Ribosome maturation factor RimM, from an Acidobacteriota bacterium, is the target.

Target sequence: MAPGSPNDFLLVGRVARAHGNRGQVIVNLETDFPEARFAAGAVLHVGIGGRVEPRRIESVRFHQGRPVIALEGVDSMDAAEQLAGAALQMPAAELEPLPEGTFYRHDLIGCQVRESGGRVIGEVTAVEGTLERSRLVVAGADDTEVLIPLVAGICVEVNPASRVIVVDPPEGLLDLNAKRTSGSE
Starting binder, the first parent: RYKLRDDPEAFMEFVVEVMKKRYREFERKPGKDLELLRKMAFIFLYTAEKFPPFPPEIEELKRRLREVIDDPEALLRFIRFMIRRFEEALEALQ

Every structure and every effect on binding described here was computed; none has been tested at the bench.

## Candidate 1: E13Y and Y46F

This candidate carried two mutations, E13Y in the binder's first helix and Y46F in its second. Once both are considered, binding to the target is predicted to decrease relative to the parent. E13 had made only marginal contact with the target's R133, and Y13 rested more fully against it. However, the swap also removed a negative charge facing a basic residue, which may have mattered more than the added contact. At position 46, phenylalanine kept tyrosine's contact with the target's P170, so the contacts show no cost there. The parent was kept.

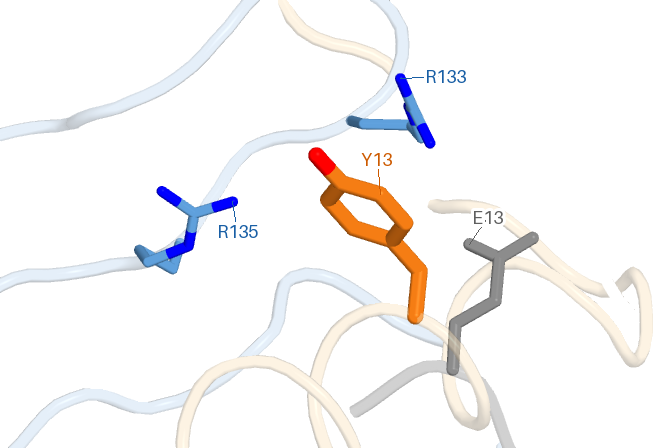
E13Y, with the old side chain in gray, the new one in orange, and the target's R133 and R135 in blue. Dashes in these pictures mark polar contacts in a single prediction; some don't hold up in repeat predictions, and the text doesn't count them.

## Candidate 2: A10I and F14I

Both mutations, A10I and F14I, fell in the binder's first helix. Together they are predicted to be strongly unfavorable for binding. F14 had been a broad contact, touching the target's R135, P149, I154, L173 and N177. I14 reached only P149 and V151. I10 kept the alanine's contact with V151 and added R133, but that did not make up the difference. The likely reason is that isoleucine, smaller than phenylalanine and not aromatic, left much of that surface uncovered, though the pair was not separated. The parent stood.

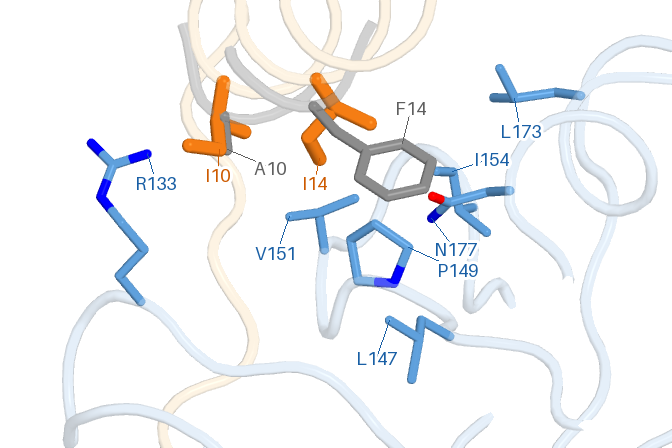
F14I and A10I beside target residues R133, L147, P149, V151, I154, L173 and N177.

## Candidate 3: D6N and A10R

D6N changed the loop ahead of the first helix, and A10R changed the helix itself. In this model, the pair appears to leave the binder worse at binding the target. N6 gained a contact with the target's A152 where D6 had hardly any. R10 still touched V151 and now R133 too, but that placed two positive charges close together. This repulsion is a plausible reason for the loss, along with the negative charge given up at position 6. Elsewhere, F14 lost its contact with R135 and K39 lost G172. The parent was unchanged.

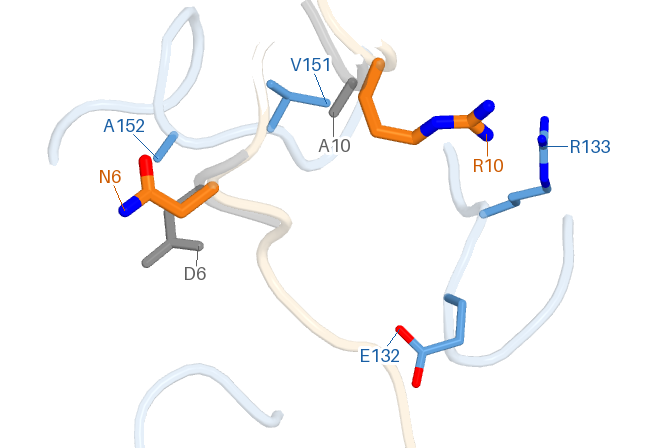
A10R and D6N near target residues E132, R133, V151 and A152.

## Candidate 4: K3W and I43L

K3W altered the binder's N-terminal strand-like loop, and I43L altered the second helix. Once this candidate is considered, binding is expected to fall far below that of the parent. The backbone pairing between position 3 and the target's L131 survived, but the side chain moved from L131 to T102 and E132. Tryptophan brought bulk and no charge to a spot beside an acidic residue, which may have hurt. L43 kept L173 but gave up G172 and L176 for P170. The contacts do not say which mutation did more damage, nor why it was so large. The parent remained.

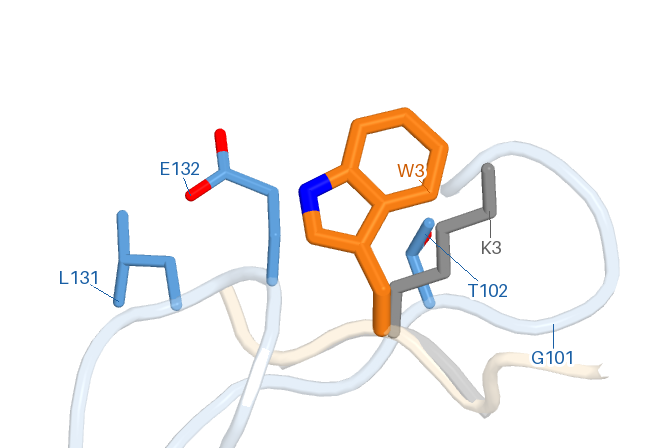
K3W beside target residues G101, T102, L131 and E132.

## Candidate 5: F14Y and K21E

F14Y and K21E both lay in the first helix. The combination is predicted to be unfavorable for binding. Y14 held on to the target's P149, I154, L173 and N177, and gained hydrogen bonds to N177 and to the backbone of L147, but it no longer touched R135. K21 had only grazed N177, and E21 had no steady contact at all. One inference is that the added hydroxyl sat poorly in a largely greasy pocket despite its new hydrogen bonds, but K21E could have contributed. The parent was retained.

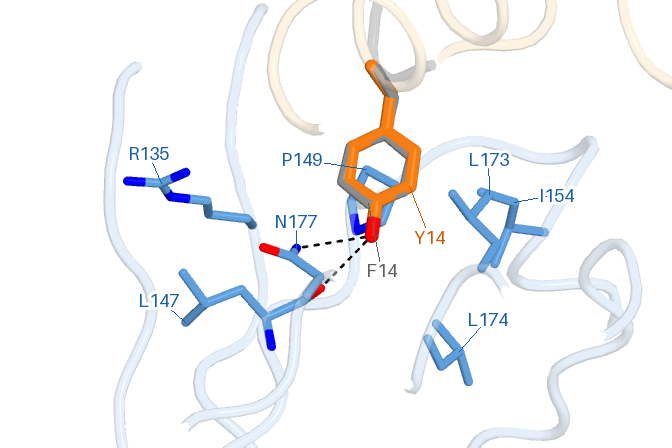
F14Y among target residues R135, L147, P149, I154, L173, L174 and N177.

## Candidate 6: R5F and K21R

Here R5F changed the N-terminal loop and K21R the first helix. In this model, the two together appear to leave the binder worse at binding the target. R5 had used its side chain to hydrogen-bond the backbone of the target's E132. F5 still lay against E132 and kept the backbone pairing with L150 and A152, but it lost that side-chain bond. R21 gained hydrogen bonds to N177 and to the backbone of L176, so the drop came in spite of new polar contacts. A greasy ring beside an acidic residue is a reasonable suspect. The parent was kept.

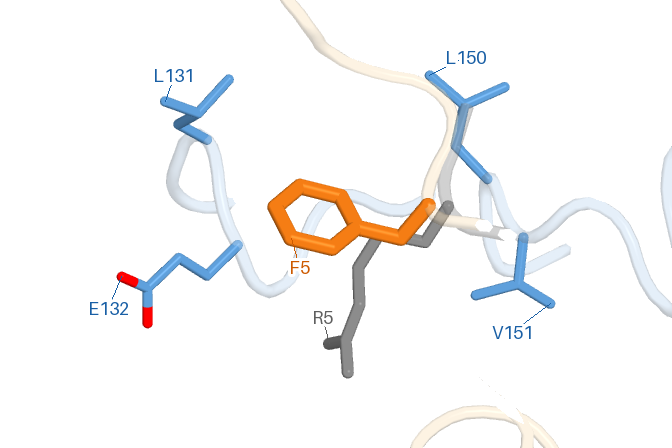
R5F near target residues L131, E132, L150 and V151.

## Candidate 7: K3D and K21L

K3D sat in the N-terminal loop, K21L in the first helix. Once the pair is considered, binding is expected to decrease relative to the parent. D3 preserved the backbone pairing with the target's L131 but lost the side chain's contact there, and its negative charge came close to that of E132. Repulsion between the two is the simplest explanation. L21 had no steady contact with the target, replacing a lysine that had barely had one. The parent did not change.

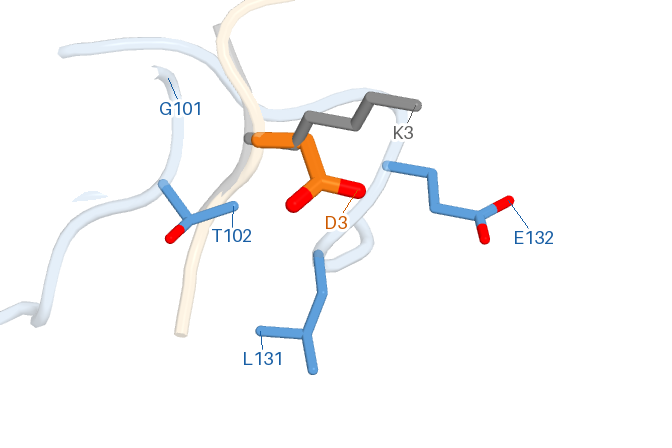
K3D beside target residues G101, T102, L131 and E132.

## Candidate 8: R5Y and I43F

R5Y placed an aromatic residue in the N-terminal loop, and I43F placed one in the second helix. The pair is predicted to be unfavorable for binding. On contacts alone this is surprising: Y5 spread over the target's E132, R133, L150 and V151, while F43 kept L173 and L176 and exchanged G172 for P170. The hydrogen bond from R5 to the backbone of E132 was lost, and L4 and A10 both let go of V151. Those losses may have outweighed the added surface, but the contacts do not settle it. The parent stayed in place.

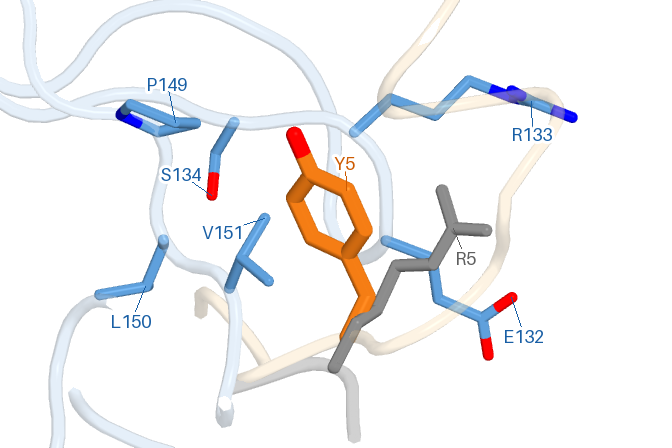
R5Y among target residues E132, R133, S134, P149, L150 and V151.

## Candidate 9: F14L and L36M

F14L was in the first helix and L36M in the second. In this model, the two mutations appear to leave the binder much worse at binding the target. The prediction did not settle on a reliable placement for this candidate, so its new contacts cannot be read. In the parent, F14 covered R135, P149, I154, L173 and N177 of the target, and L36 sat against L176. Losing the aromatic ring at position 14 is a likely contributor, but L36M cannot be excluded. The parent was carried on.

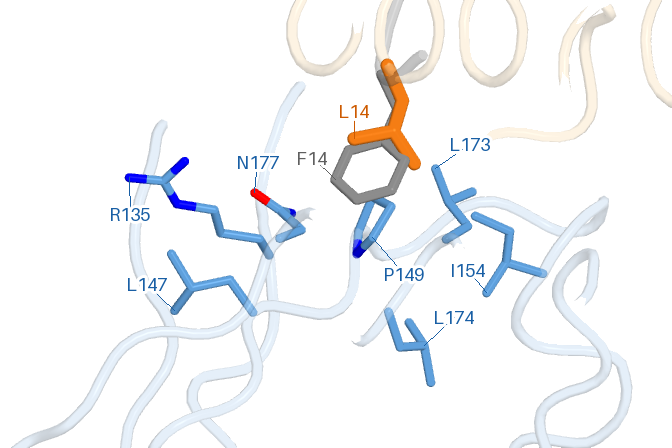
F14L with target residues R135, L147, P149, I154, L173, L174 and N177.

## Candidate 10: F11L and E17P

Both mutations, F11L and E17P, were in the first helix. Binding is predicted to stay about level with the parent. L11 kept only I154 of the three target residues F11 had touched, losing G153 and P170. P17 gave up salt bridges with R133 and R135, and proline is usually a poor fit within a helix. Against this, the binder's K39 formed a new salt bridge with the target's D175, which may have repaid part of the cost. The contacts do not fully explain so mild a result. With no gain, the parent was kept.

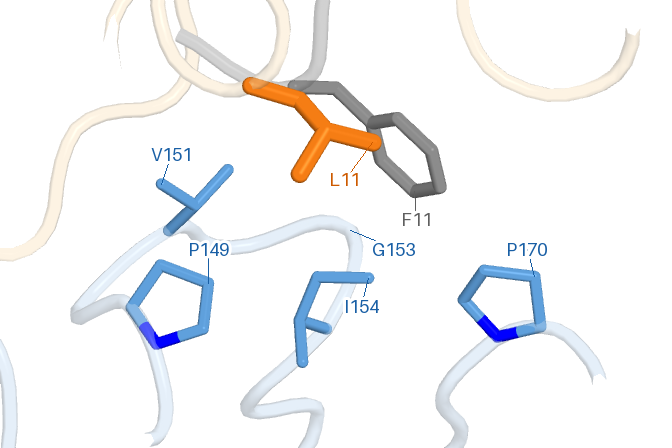
F11L near target residues P149, V151, G153, I154 and P170.

## Candidate 11: R5H and V18F

R5H changed the N-terminal loop and V18F the first helix. The combination is expected to be highly unfavorable for binding. H5 reproduced every contact listed for R5: the side-chain hydrogen bond to the backbone of the target's E132, the contact with E132 itself, and the backbone pairing with L150 and A152. F18 kept L176 and N177 but lost L173, and Y2 lost L108 and T130. The larger ring at position 18 may have fitted badly, but these modest changes do not account for such a large drop. The parent remained.

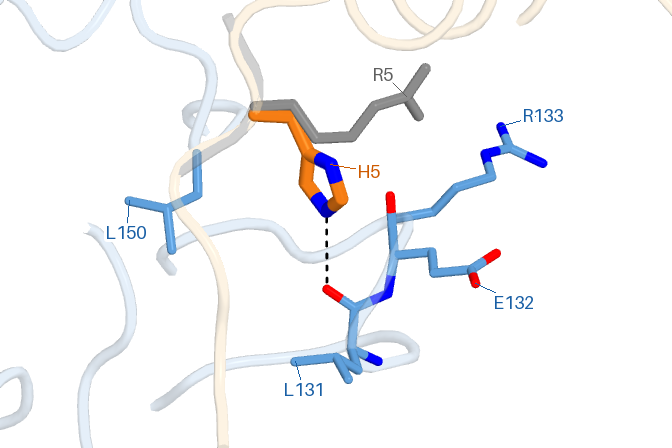
R5H beside target residues L131, E132, R133 and L150.

## Candidate 12: R1S and L4N

R1S and L4N both fell in the N-terminal loop. In this model, the pair appears to leave the binder no better or worse at binding the target. S1 kept the contact with the target's L98 but lost Y104. N4 gave up V158, held L150, V151 and A152, and gained side-chain hydrogen bonds to the backbones of V151, A152 and C155. Those polar contacts probably offset the lost greasy surface. The parent was not replaced.

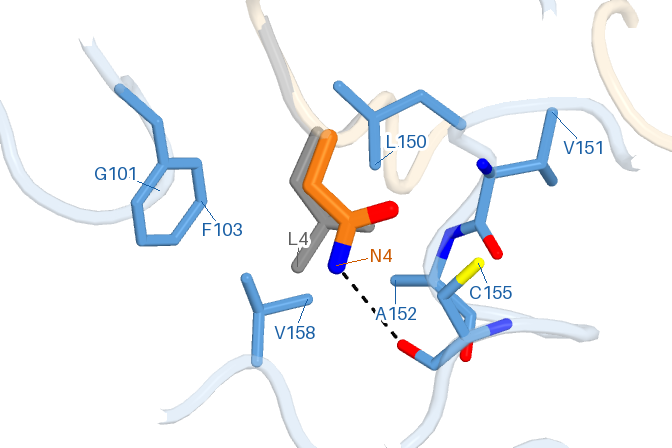
L4N among target residues G101, F103, L150, V151, A152, C155 and V158.

## Candidate 13: R5I and I43S

R5I was in the N-terminal loop and I43S in the second helix. Once both are considered, binding is predicted to decrease relative to the parent. I5 stayed against the target's E132 and kept its backbone pairing, but lost the arginine's hydrogen bond to the E132 backbone. S43 exchanged contacts with G172, L173 and L176 for one hydrogen bond to the backbone of E171. A small polar side chain replacing a greasy one against leucines probably cost binding, though R5I may share the blame. The parent was kept.

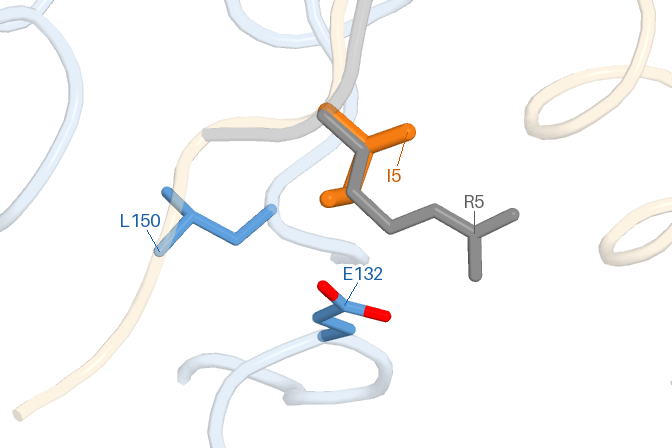
R5I near target residues E132 and L150.

## Candidate 14: K3R and R5S

Two nearby loop residues changed here, through K3R and R5S. The pair is predicted to be favorable for binding, a clear gain over the parent. R3 kept the lysine's backbone pairing and its contact with the target's L131, and added a salt bridge with E132. S5 kept the backbone pairing with L150 and A152 but no longer touched E132. Nearby, the binder's D7 formed a salt bridge with R133. The likeliest reading is that opposite charges were better matched here, though the two mutations were never tried apart. This candidate became the new parent, with R3 and S5 carried forward.

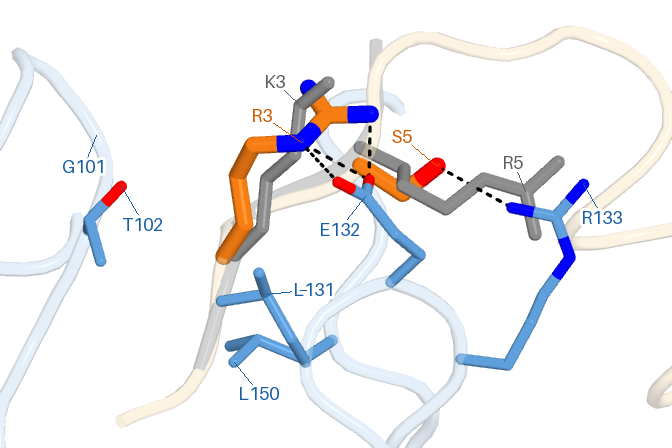
K3R and R5S beside target residues G101, T102, L131, E132, R133 and L150.

## Candidate 15: S5E and E9K

S5E changed the N-terminal loop of the new parent, and E9K the start of its first helix. In this model, the two appear to leave the binder worse at binding the target. E5 kept the backbone pairing but brought a negative charge up to the target's E132. K9 gave up the salt bridge that E9 had made with R133, and D7 lost its own bridge to the same arginine. Both mutations put the wrong charge in place, which fits the loss. The parent stood.

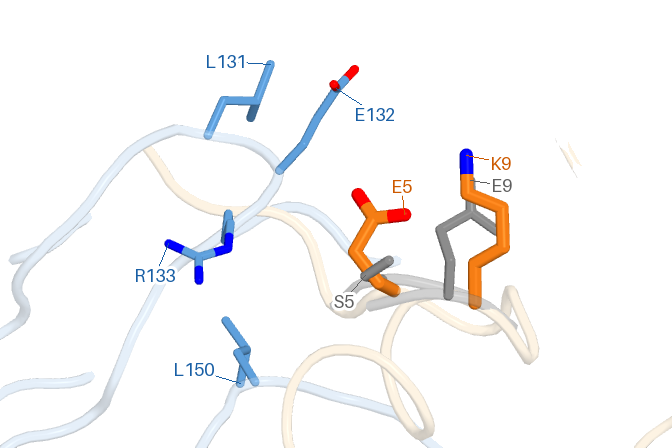
S5E and E9K near target residues L131, E132, R133 and L150.

## Candidate 16: R1W and R3K

R1W and R3K were both in the N-terminal loop. Once this candidate is considered, binding is expected to stay about level with the parent. W1 kept the target's L98 and T102, lost Y104 and added F33 and P99. K3 retained the backbone pairing with L131 but lost the salt bridge with E132. The wider contact at position 1 may have balanced the lost bridge. Without an improvement, the parent was kept.

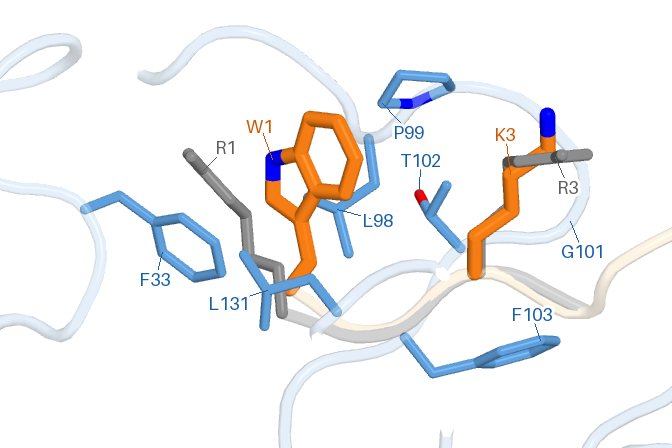
R1W and R3K among target residues F33, L98, P99, G101, T102, F103 and L131.

## Candidate 17: R1S and I43V

R1S changed the first residue of the binder, and I43V the second helix. The pair is predicted to be favorable for binding, again a clear gain over the parent. S1 only skimmed the target's surface, where R1 had rested on L98, T102 and Y104. V43 kept G172 and L173 and added L176, while K39 gained a contact with G172. A slightly smaller greasy side chain may suit this spot, though the benefit cannot be assigned to either mutation. The candidate became the parent, carrying S1 and V43.

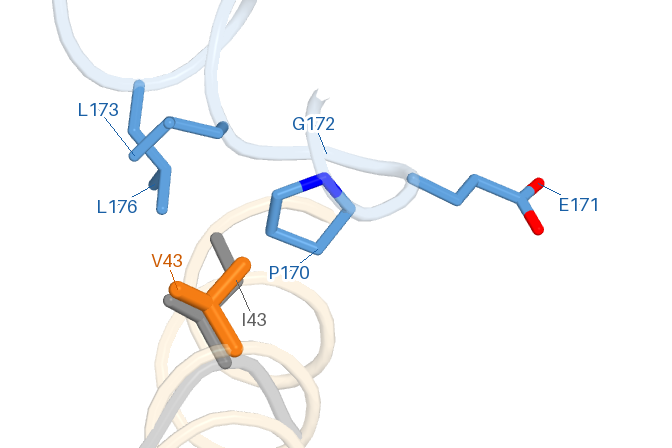
I43V beside target residues P170, E171, G172, L173 and L176.

## Candidate 18: S1R and D7K

S1R restored arginine at the first position, and D7K changed the loop before the first helix. Together they are predicted to be unfavorable for binding. R1 regained contact with the target's L98 and Y104. K7, however, had no steady contact, whereas D7 had formed a salt bridge with R133 despite lying near the like-charged E132. Loss of that bridge is the likelier cause, since R1 added contact. The parent was kept.

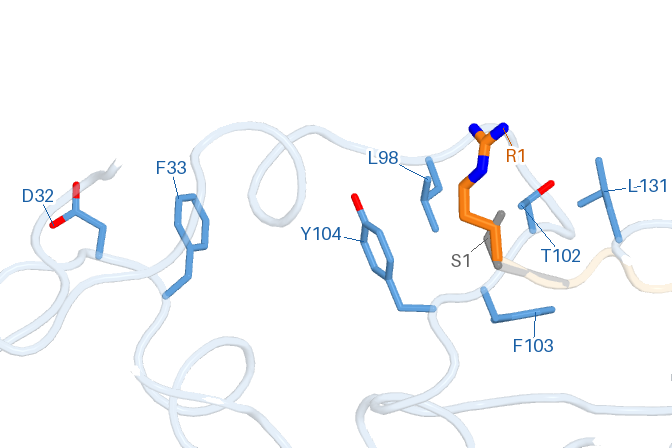
S1R with target residues D32, F33, L98, T102, F103, Y104 and L131.

## What this target wants from a binder

The best candidate overall was the parent left standing after the last trial, which differs from the start by R1S, K3R, R5S and I43V.

Final binder: SYRLSDDPEAFMEFVVEVMKKRYREFERKPGKDLELLRKMAFVFLYTAEKFPPFPPEIEELKRRLREVIDDPEALLRFIRFMIRRFEEALEALQ

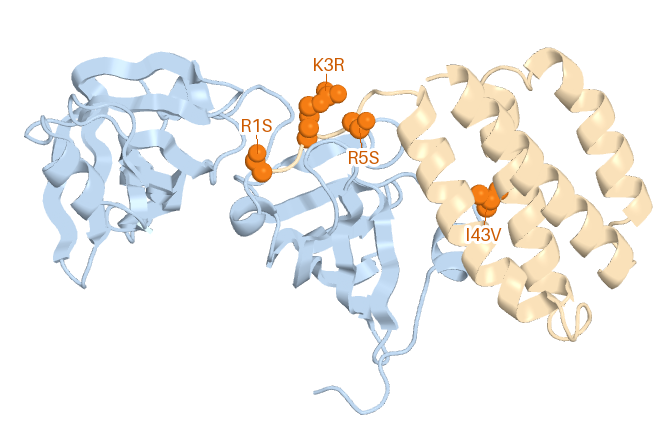
The whole complex, with the target in pale blue, the binder in pale orange, and the side chains that differ from the start as orange spheres.

The predictions favor an N-terminal segment that pairs with the target through its backbone at positions 2 to 5. Position 3 should be positive, to face E132: arginine was in both improved parents, while aspartate and tryptophan appeared only in losing pairs. Position 5 seems to suit small serine, as phenylalanine, tyrosine, histidine, isoleucine and glutamate all came with losses. Position 1 looks tolerant.

Acidic residues at positions 7, 9 and 13 suit the target's R133, and adding positive charge nearby is best avoided. E17 seems less critical, since its loss came within a neutral pair.

Position 14 is the firmest lesson: keep phenylalanine, because isoleucine, leucine and even tyrosine all came with losses. Position 43 wants a compact greasy side chain, with valine favored over leucine, phenylalanine or serine, alongside L36 and M40 against L176. Because every candidate paired two mutations, these preferences remain provisional, and single changes would be the clearest next test.